Interviewer: The target is an excisionase-family DNA binding domain-containing protein from Pseudonocardiaceae: MADKTPPAYLPVSEAAAHLSVSEVTIRRAIRAGKLPHIRLGRLVRVAVDDLDAFAAAHRVAGVTRDPQ

The starting antibody Fv, with heavy (HC) and light (LC) chains each numbered sequentially, is: VH: QVQLVQSGAEVKKPGASVKVSCKASGYTFTSSTMHWVRQAPGQGLEWMGRILIKYGLTKYAPRLQDRVTMTRDTSTSTVYMELSSLRSEDTAVYYCARLGDLSDDEELRKEYWGQGTTVTVSS VL: DVVMTQSPLSLPVTLGQPASISCKSSQSLEIFGDPNNINWFQQRPGQSPRRLIYKISDRDSGVPDRFSGSGSGTDFTLKISRVEAEDVGVYYCMQQDPIADTFGQGTRLEIK

Structure prediction before any mutation:
């Protein structure tokens, strides 16, 4: 039996938890225009797919060597 | 007062499945992420996965993802972890835990662990 | 998969002396300038784990100030400035990541 999960739009606190970052980082990303969002009145919501794309685009990854 | 109360010990045969429950109280259940962590006898901690409670959104450890399923029932504030195709190496204590997030809300940053559920897989 | 490697795996320490535990990740997981979310856990004999440090260096409530965390990039350290008898147990680092979280293999701290 396949499990269907509806699209999730997360508040800033849950978006931060999803990426394991601070809420400040989420708000900074939204302010910089790097993280798509929607407004529900004064509330901000972020799609999980957009969070995953943001993490992939802005992650400093790889096998770490001495700093340049 | 926050409590995470897990279901009782289980003895299973290889090839069976086990489903462990974790009932939360004392906080807003849907505002958090629940983790499952296991520890085989004499071994270290192994992260199994997490579930974002509000939406049932899961992430699983890659080596377990074919066998583990995490679900929740918001009407009873209960999280479930089911592990299928059990092997003897799945013998462990299984913990549910709210590991705290990086929220501005101090209460959501706090950590809580269940008491652990011993699962024994033997022929 | 991110691998978290701890050293040493066994750490005998004289009471009152400092202890230092190293944790290295196989890759940096910084996202948009947000440092890695590295946690440190203590597990006393027969007990559930207890988080000591989150976000590399922040102490949880009720954790004595003799515990400190530091590090950057892929190299992280837990220090105990003066080891007490109650500090006996196994210490784990853990990184949290959008894909999966990972524990180190643990460091057993003993009083010699």
């Amino acid at each position: 039996m396949a499990d269907k999960t509806p699209p999730a739009y997360l508040p800033v606190s849950e978006a931060a938890a999803h990426l394991s970052v601070s809420e400040v980082t989420i708000r900074r990303a939204i302010r910089a225009g790097k993280l798509p969002h929607i407004r529900l009145g004064r509330l901000v919501r972020v799609a999980v797919d957009d969070l995953d794309a943001f993490a992939a685009a802005h992650r400093v990854a790889g096998v770490t060597r001495d700093p340049q | 007062q926050v409590q995470l109360v897990q279901s009782g010990a289980e003895v299973k045969k290889p090839g069976a499945s086990v489903k462990v429950s974790c009932k939360a109280s004392g906080y807003t259940f849907t505002s958090s992420t629940m983790h499952w962590v296991r520890q085989a006898p004499g071994q270290g901690l192994e992260w199994m996965g997490r579930i974002l409670i509000k939406y049932g959104l899961t992430k699983y450890a890659p080596r377990l993802q074919d066998r583990v399923t995490m679900t929740r029932d918001t009407s009873t504030s209960t999280v479930y972890m089911e592990l299928s195709s059990l092997r003897s190496e799945d013998t462990a204590v299984y913990y549910c835990a709210r590991l705290g997030d990086l929220s501005d809300d101090e209460e959501l940053r706090k950590e809580y662990w269940g008491q652990g559920t011993t699962v024994t897989v033997s022929s | 998969d991110v691998v978290m490697t701890q050293s040493p795996l066994s750490l005998p320490v004289t009471l009152g002396q400092p202890a230092s535990i190293s944790c290295k990740s196989s890759q940096s997981l910084e996202i948009f300038g947000d440092p890695n979310n590295i946690n440190w856990f203590q597990q006393r004999p027969g007990q559930s784990p207890r988080r000591l440090i989150y976000k590399i260096s922040d102490r949880d409530s009720g954790v004595p100030d003799r515990f400190s965390g530091s590090g950057s990039g892929t190299d992280f350290t837990l220090k105990i400035s003066r080891v007490e008898a109650e500090d006996v147990g196994v210490y784990y680092c853990m990184q949290q990541d959008p894909i999966a979280d990972t524990f180190g293999q643990g460091t057993r701290l003993e009083i010699k």

Designer: Every structure and change in binding here is predicted rather than measured.

Interviewer: What comes of HC Leu102 to Ile with LC Gln27 to His, Asp34 to Trp and Pro98 to Leu?

Designer: HC Leu102 and LC Asp34 touch target Val21, and Asp34 hydrogen-bonds to target Ser22 and Thr25. LC Pro98 rests on target Leu19 and Ala55, while LC Gln27 grazes the target's Arg59 loop. Predicted affinity falls, and no reliable pose emerges. Replacing a small hydrogen-bonding residue with bulky Trp may contribute.

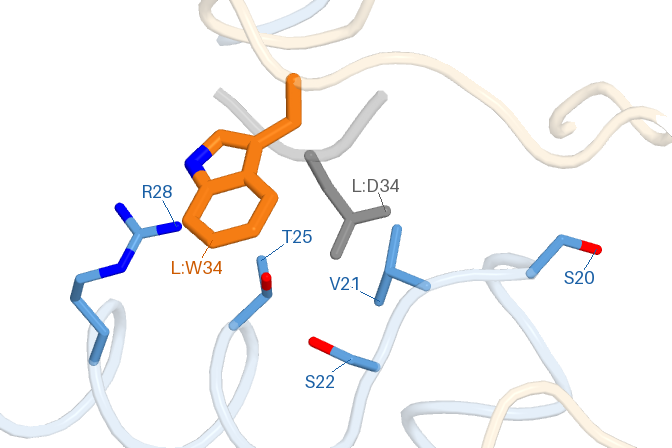
LC Asp34 to Trp on the parent's pose, with the old side chain gray, the new orange, and target residues including Ser22 and Thr25 blue. Only one of the repeated predictions is pictured each time, with dashes for its possible hydrogen bonds; the text follows the consensus of the predictions, so the two can differ.

Interviewer: And HC Asp101 to Ile with LC Gln96 to Glu?

Designer: They brush target Ala17 and Ser20, respectively. Predicted binding is essentially unchanged. HC Ile101 finds no steady contact, LC Glu96 stays marginal, and HC Leu102 leaves target Val21, suggesting that contact is dispensable.

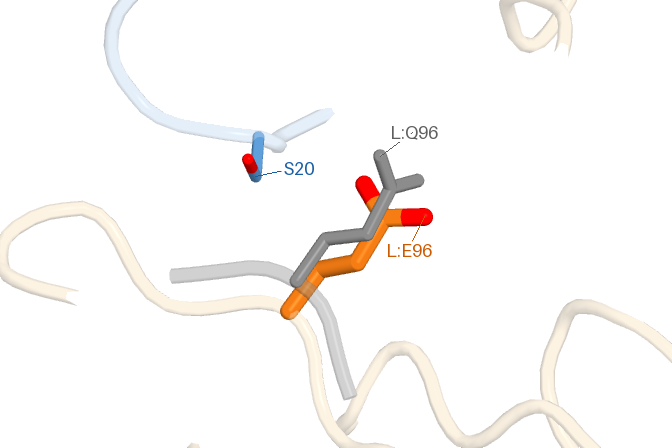
LC Gln96 to Glu beside target Ser20.

Interviewer: What about LC Gln96 to Met alone?

Designer: Replacing that Gln near target Ser20 leaves computed binding level. Met only skims the same residue, and a new contact between HC Leu57 and target His18 brings no evident benefit.

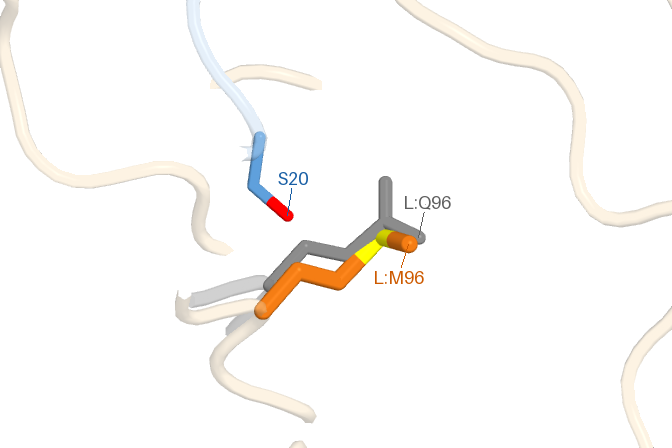
LC Gln96 to Met beside target Ser20.

Interviewer: And LC Gln27 to Leu?

Designer: This CDR-L1 Gln lightly touches target Arg59, Gly62 and Thr64. Predicted affinity holds steady. Leu merely grazes target Gly62, probably burying too little surface to matter.

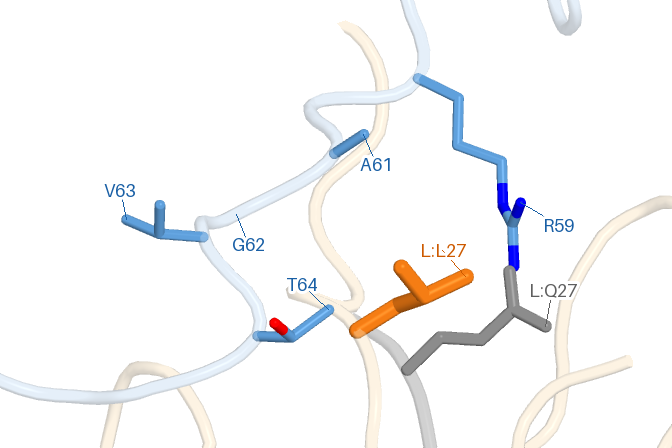
LC Gln27 to Leu near target Arg59, Gly62 and Thr64.

Interviewer: How about HC Arg50 to Tyr and Leu102 to Val, with LC Phe32 to Gln and Ile99 to Trp?

Designer: LC Phe32 nestles among target Thr25, Arg28, Ala29, Lys34, Phe54 and His58. HC Leu102 meets target Val21, while HC Arg50 and LC Ile99 skim target His18 and Arg59, respectively. The predicted loss is large, with no trustworthy pose. Exchanging a well-packed ring for a polar amide is a plausible cause, though not an isolated one.

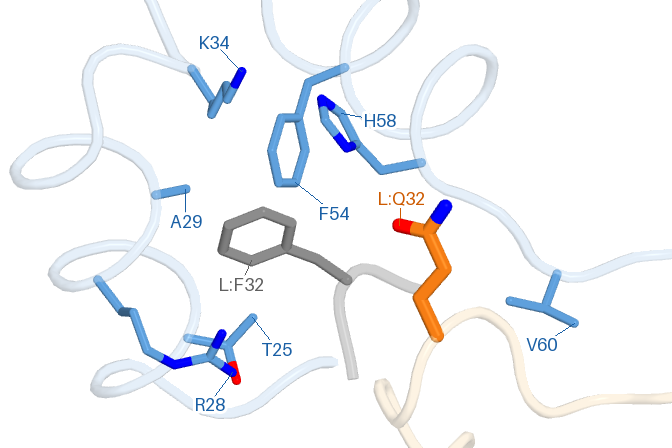
LC Phe32 to Gln on the parent's pose, among target Arg28, Phe54 and His58.

Interviewer: What of HC Leu102 to Ile, with LC Glu30 to Ile, Asp58 to Asn and Gln96 to Ser?

Designer: HC Leu102 touches target Val21, LC Glu30 pairs backbones with target Val60, LC Gln96 grazes target Ser20, and LC Asp58 has no steady partner. Computed binding stays about the same. HC Ile102 adds target Ser22, and LC Ile30 keeps the backbone bond, which needs no particular side chain. LC Ile31 gains target Phe54 while LC Asp97 loses its salt bridge to target Arg59, so the effects may cancel.

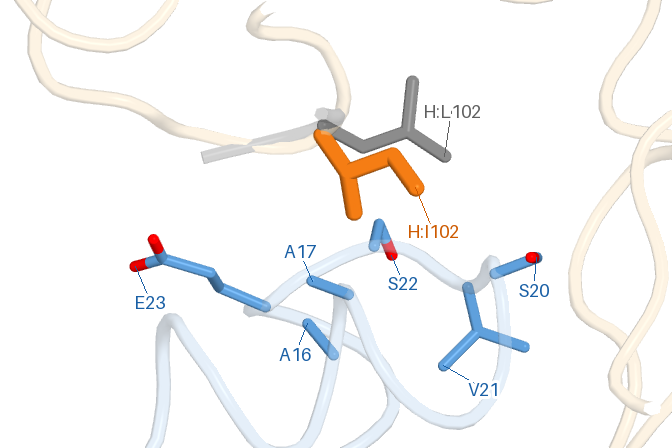
HC Leu102 to Ile beside target Val21 and Ser22.

Interviewer: And HC Thr33 to Val with LC Ile31 to Phe?

Designer: In the parent sequence, still the starting one, HC Thr33 brushes target Ala17 and LC Ile31 lies against target Ala55 and Arg59. Predicted affinity rises, and both mutations are carried forward. LC Phe31 spans target Val21, Thr25, Phe54, Ala55 and His58, while HC Val33 remains peripheral. The ring probably fills this largely hydrophobic patch better, although neither mutation is tested alone. Elsewhere, HC Arg50, Lys54 and Leu57 engage target Ser20, Glu14 and His18, respectively, while CDR-L1 gives up backbone bonds to target His58 and Val60.

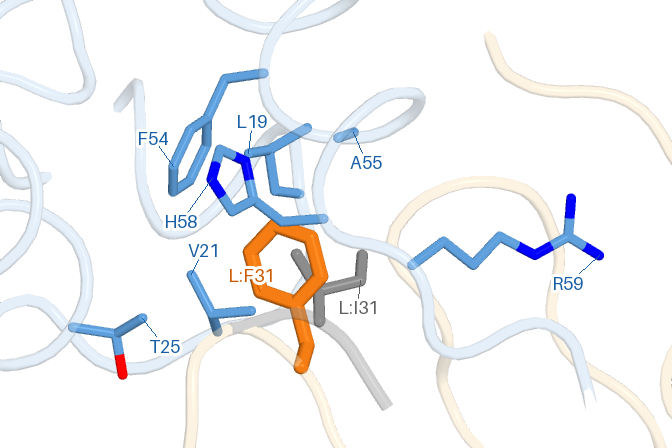
LC Ile31 to Phe among target Val21, Phe54, Ala55 and His58.

Interviewer: What does HC Tyr55 to His do?

Designer: This CDR-H2 Tyr contacts target Ala8, Leu10 and Glu14, hydrogen-bonding to the last. There is a predicted gain, so His joins the parent sequence. It keeps the Leu10 contact and the Glu14 bond. The smaller ring may fit more easily, but the contacts don't explain the gain.

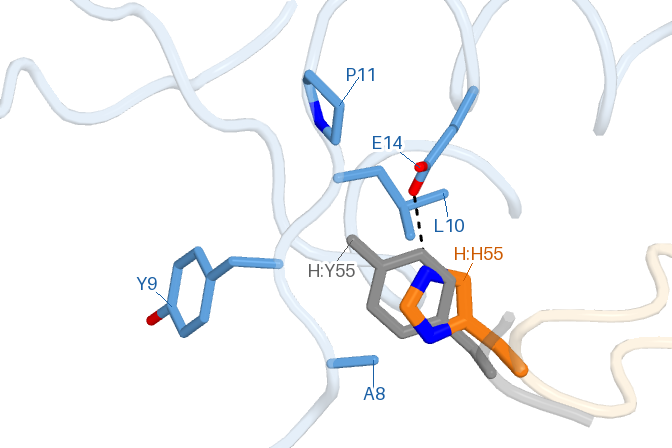
HC Tyr55 to His near target Ala8, Leu10 and Glu14.

Interviewer: How about HC Leu52 to Asp, with LC Asp34 to Pro, Asp97 to Ser and Pro98 to Ala?

Designer: HC Leu52 skims target Glu14, Ala17 and His18. LC Asp34 now bonds to target Thr25 and Arg28, LC Asp97 pairs with target Arg59, and LC Pro98 touches target Leu19. Computed binding goes down sharply. Without a dependable pose, I can only suspect lost polar bonds, altered loop shapes, or repulsion from target Glu14.

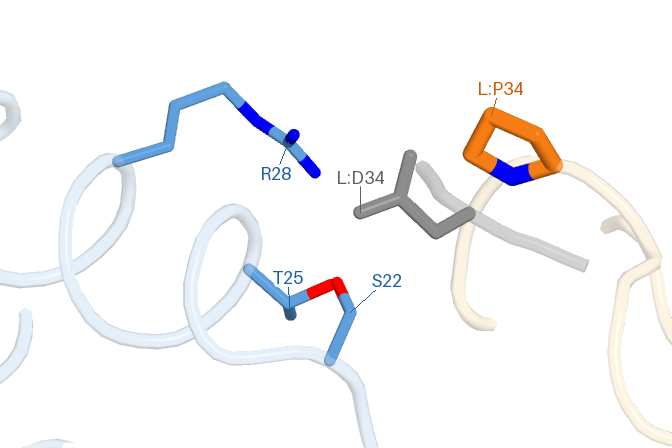
LC Asp34 to Pro on the parent's pose, near target Ser22, Thr25 and Arg28.

Interviewer: And HC Ile53 to Val?

Designer: This CDR-H2 Ile makes no lasting target contact. Predicted binding is effectively unchanged. Val makes none either, which probably explains the indifference.

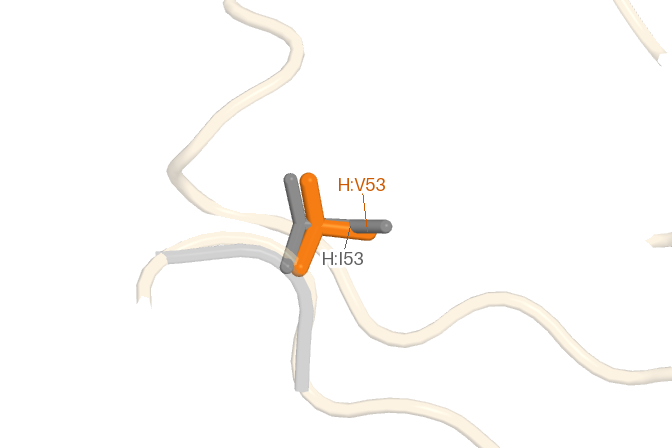
HC Ile53 to Val, with no target residue close enough to show.

Interviewer: What follows from HC Arg50 to Thr and Lys59 to Ser, with LC Phe32 to Leu and Gly33 to Asp?

Designer: HC Arg50 hydrogen-bonds to target His18 and Ser20, and HC Lys59 forms a salt bridge with target Asp52. LC Phe32 sits between the target's Arg28 and Phe54 helices, with LC Gly33 grazing Arg28. Predicted affinity falls steeply, and the pose is uncertain. The shorter HC side chains probably cannot reach those partners, and losing the ring may compound that.

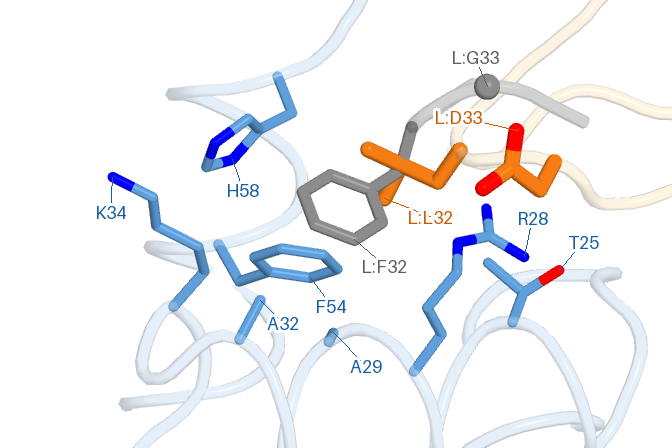
LC Phe32 to Leu and Gly33 to Asp on the parent's pose, near target Arg28, Phe54 and His58.

Interviewer: What about LC Phe31 to Leu and Phe32 to Asp?

Designer: Both rings press against target Phe54 and His58. Predicted binding is reduced. LC Leu31 loses target Thr25, and LC Asp32 loses target Arg28 and Ala29, though it gains a salt bridge to target Lys34 and a backbone bond to His58. Those polar links apparently cannot replace the pair's aromatic packing.

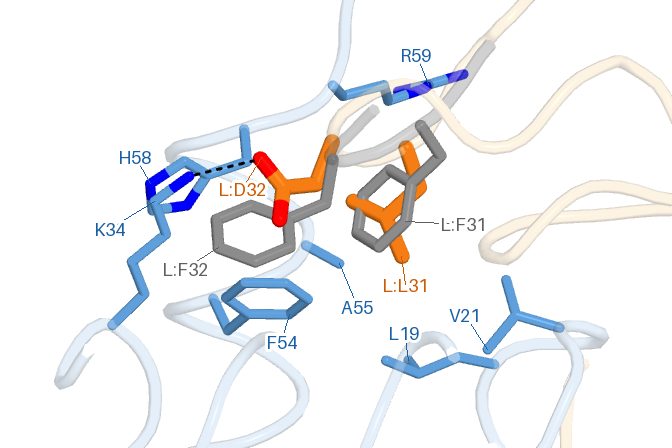
LC Phe31 to Leu and Phe32 to Asp near target Lys34, Phe54 and His58.

Interviewer: And HC Val33 to Leu, with LC Glu30 to Val, Asp34 to Met and Asp97 to Ile?

Designer: HC Val33 grazes target Ala17, LC Glu30 rests on target Val60, and the aspartates pair with target Arg28 and Arg59. The result is a predicted loss. HC Leu33 settles against Ala17 and LC Met34 against target Thr25 and Arg28, but LC Val30 and Ile97 hardly make contact. Both salt bridges disappear, as do the hydrogen bond to Thr25 and LC Phe32's backbone bond to Arg28. Nonpolar contact seems a poor substitute here.

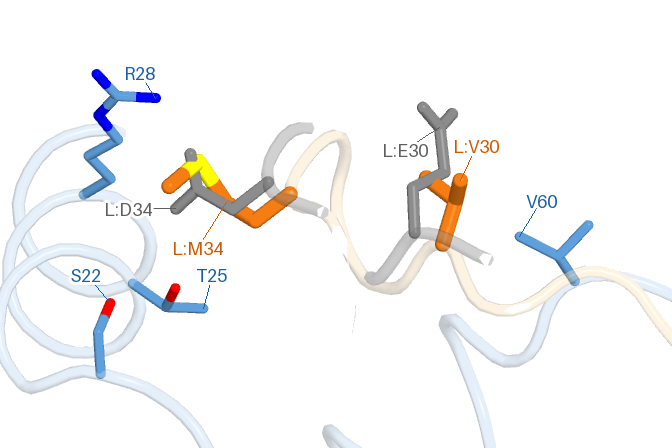
LC Asp34 to Met and Glu30 to Val near target Thr25, Arg28 and Val60.

Interviewer: What of HC His55 to Tyr and Arg109 to Thr, with LC Phe32 to Leu and Gln96 to Met?

Designer: HC His55 holds target Leu10 and Glu14, and LC Phe32 lies between the target helices. LC Gln96 skims target Ser20, and HC Arg109 has no stable partner. Computed binding goes down. HC Tyr55 lacks the Glu14 hydrogen bond, LC Leu32 reaches target Thr25 but stops packing against target Arg28, Ala29 and Lys34, and LC Asp34 loses its salt bridge. Any of these could contribute.

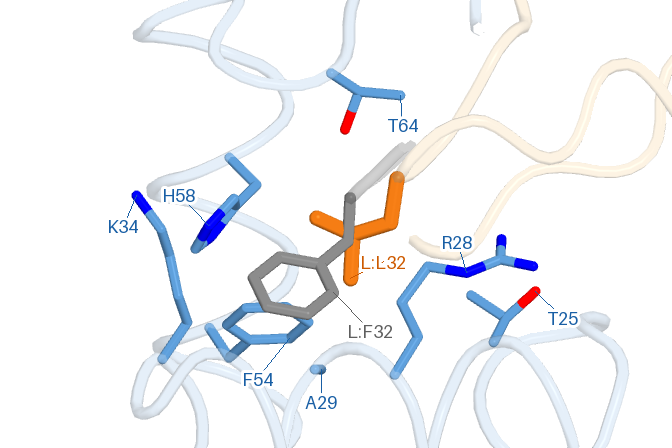
LC Phe32 to Leu among target Thr25, Arg28, Phe54 and His58.

Interviewer: How about LC Glu30 to Ile, Asn36 to Leu, Asp97 to Asn and Ala100 to Ser?

Designer: LC Glu30 touches target Val60, LC Asp97 pairs with target Arg59, and the others lack steady contacts. Predicted binding is improved, and all four enter the parent sequence. LC Asn97 trades the salt bridge for contact with Val60, which LC Ile30 and Leu36 also brush, while LC Ser100 stays unengaged. LC Ile99 leaves Arg59, and HC His55 adds packing against target Pro7 and Glu14. Less charge around hydrophobic Val60 may help, but no single mutation can take the credit.

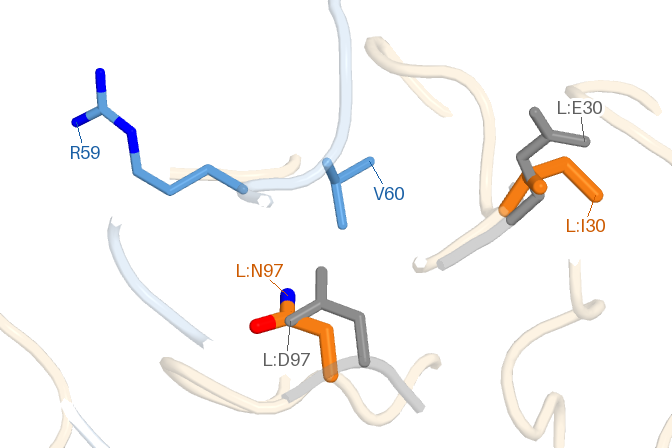
LC Asp97 to Asn and Glu30 to Ile near target Arg59 and Val60.

Interviewer: And HC His55 to Tyr with Leu102 to Gly?

Designer: HC His55 contacts target Pro7, Leu10 and Glu14, and HC Leu102 covers target Val21 and Ser22. Predicted affinity hardly moves, so the parent sequence stays. Tyr keeps the Glu14 hydrogen bond, while Gly has no steady contact. HC Leu57 leaves Leu10, but HC Leu52 gains target His18 and LC Phe32 gains target Thr25, perhaps compensating. The advantage of His may depend on context.

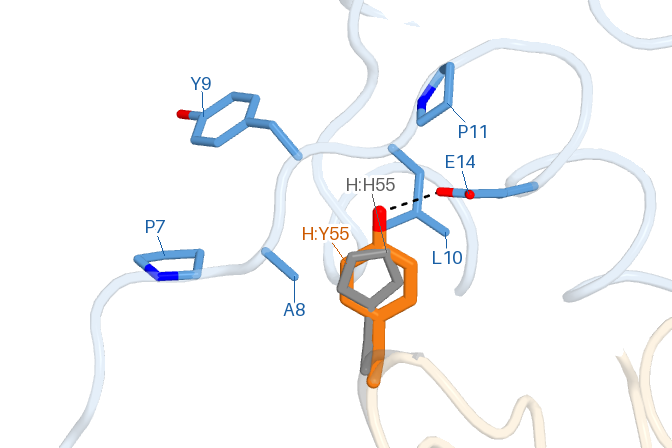
HC His55 to Tyr near target Pro7, Leu10 and Glu14.

Interviewer: Which design is best overall?

Designer: It carries HC Thr33 to Val and Tyr55 to His, plus LC Glu30 to Ile, Ile31 to Phe, Asn36 to Leu, Asp97 to Asn and Ala100 to Ser. Its interface is confidently modelled, with a large predicted gain over the start. Its sequence is: VH: QVQLVQSGAEVKKPGASVKVSCKASGYTFTSSVMHWVRQAPGQGLEWMGRILIKHGLTKYAPRLQDRVTMTRDTSTSTVYMELSSLRSEDTAVYYCARLGDLSDDEELRKEYWGQGTTVTVSS VL: DVVMTQSPLSLPVTLGQPASISCKSSQSLIFFGDPLNINWFQQRPGQSPRRLIYKISDRDSGVPDRFSGSGSGTDFTLKISRVEAEDVGVYYCMQQNPISDTFGQGTRLEIK

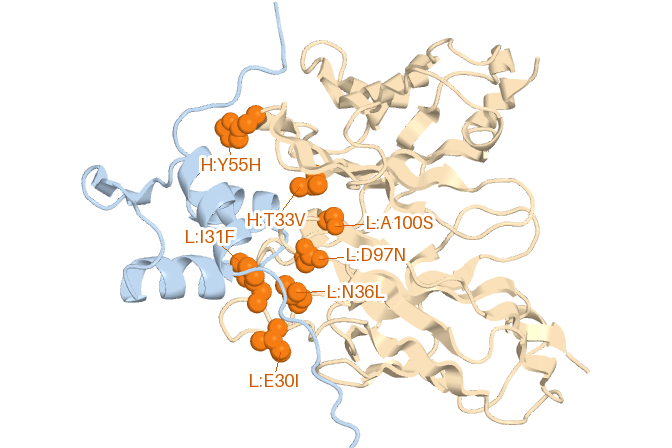
The final complex, with the target pale blue, the binder pale orange, and side chains that differ from the start as orange spheres.

Interviewer: What does this target want from a binder?

Designer: The predictions favor aromatic rings at LC 31 and 32, against the target helices bearing Thr25, Arg28, Phe54 and His58. They favor keeping Asp at LC 34 for target Thr25 and Arg28, and Pro at LC 98 against target Leu19 and Ala55. Uncharged residues appear to suit target Val60, and the salt bridge to target Arg59 is dispensable.

In CDR-H2, the favored design has His at HC 55 hydrogen-bonding to target Glu14, Leu at HC 57 against target Leu10 and His18, and long basic side chains at HC 50, 54 and 59 for target Ser20, Glu14 and Asp52. HC 53 and 102 and LC 27 and 96 appear tolerant. The predictions argue against removing the ring at LC 32, making LC 34 nonpolar or replacing HC Arg50, though each warning rests on variants with several mutations.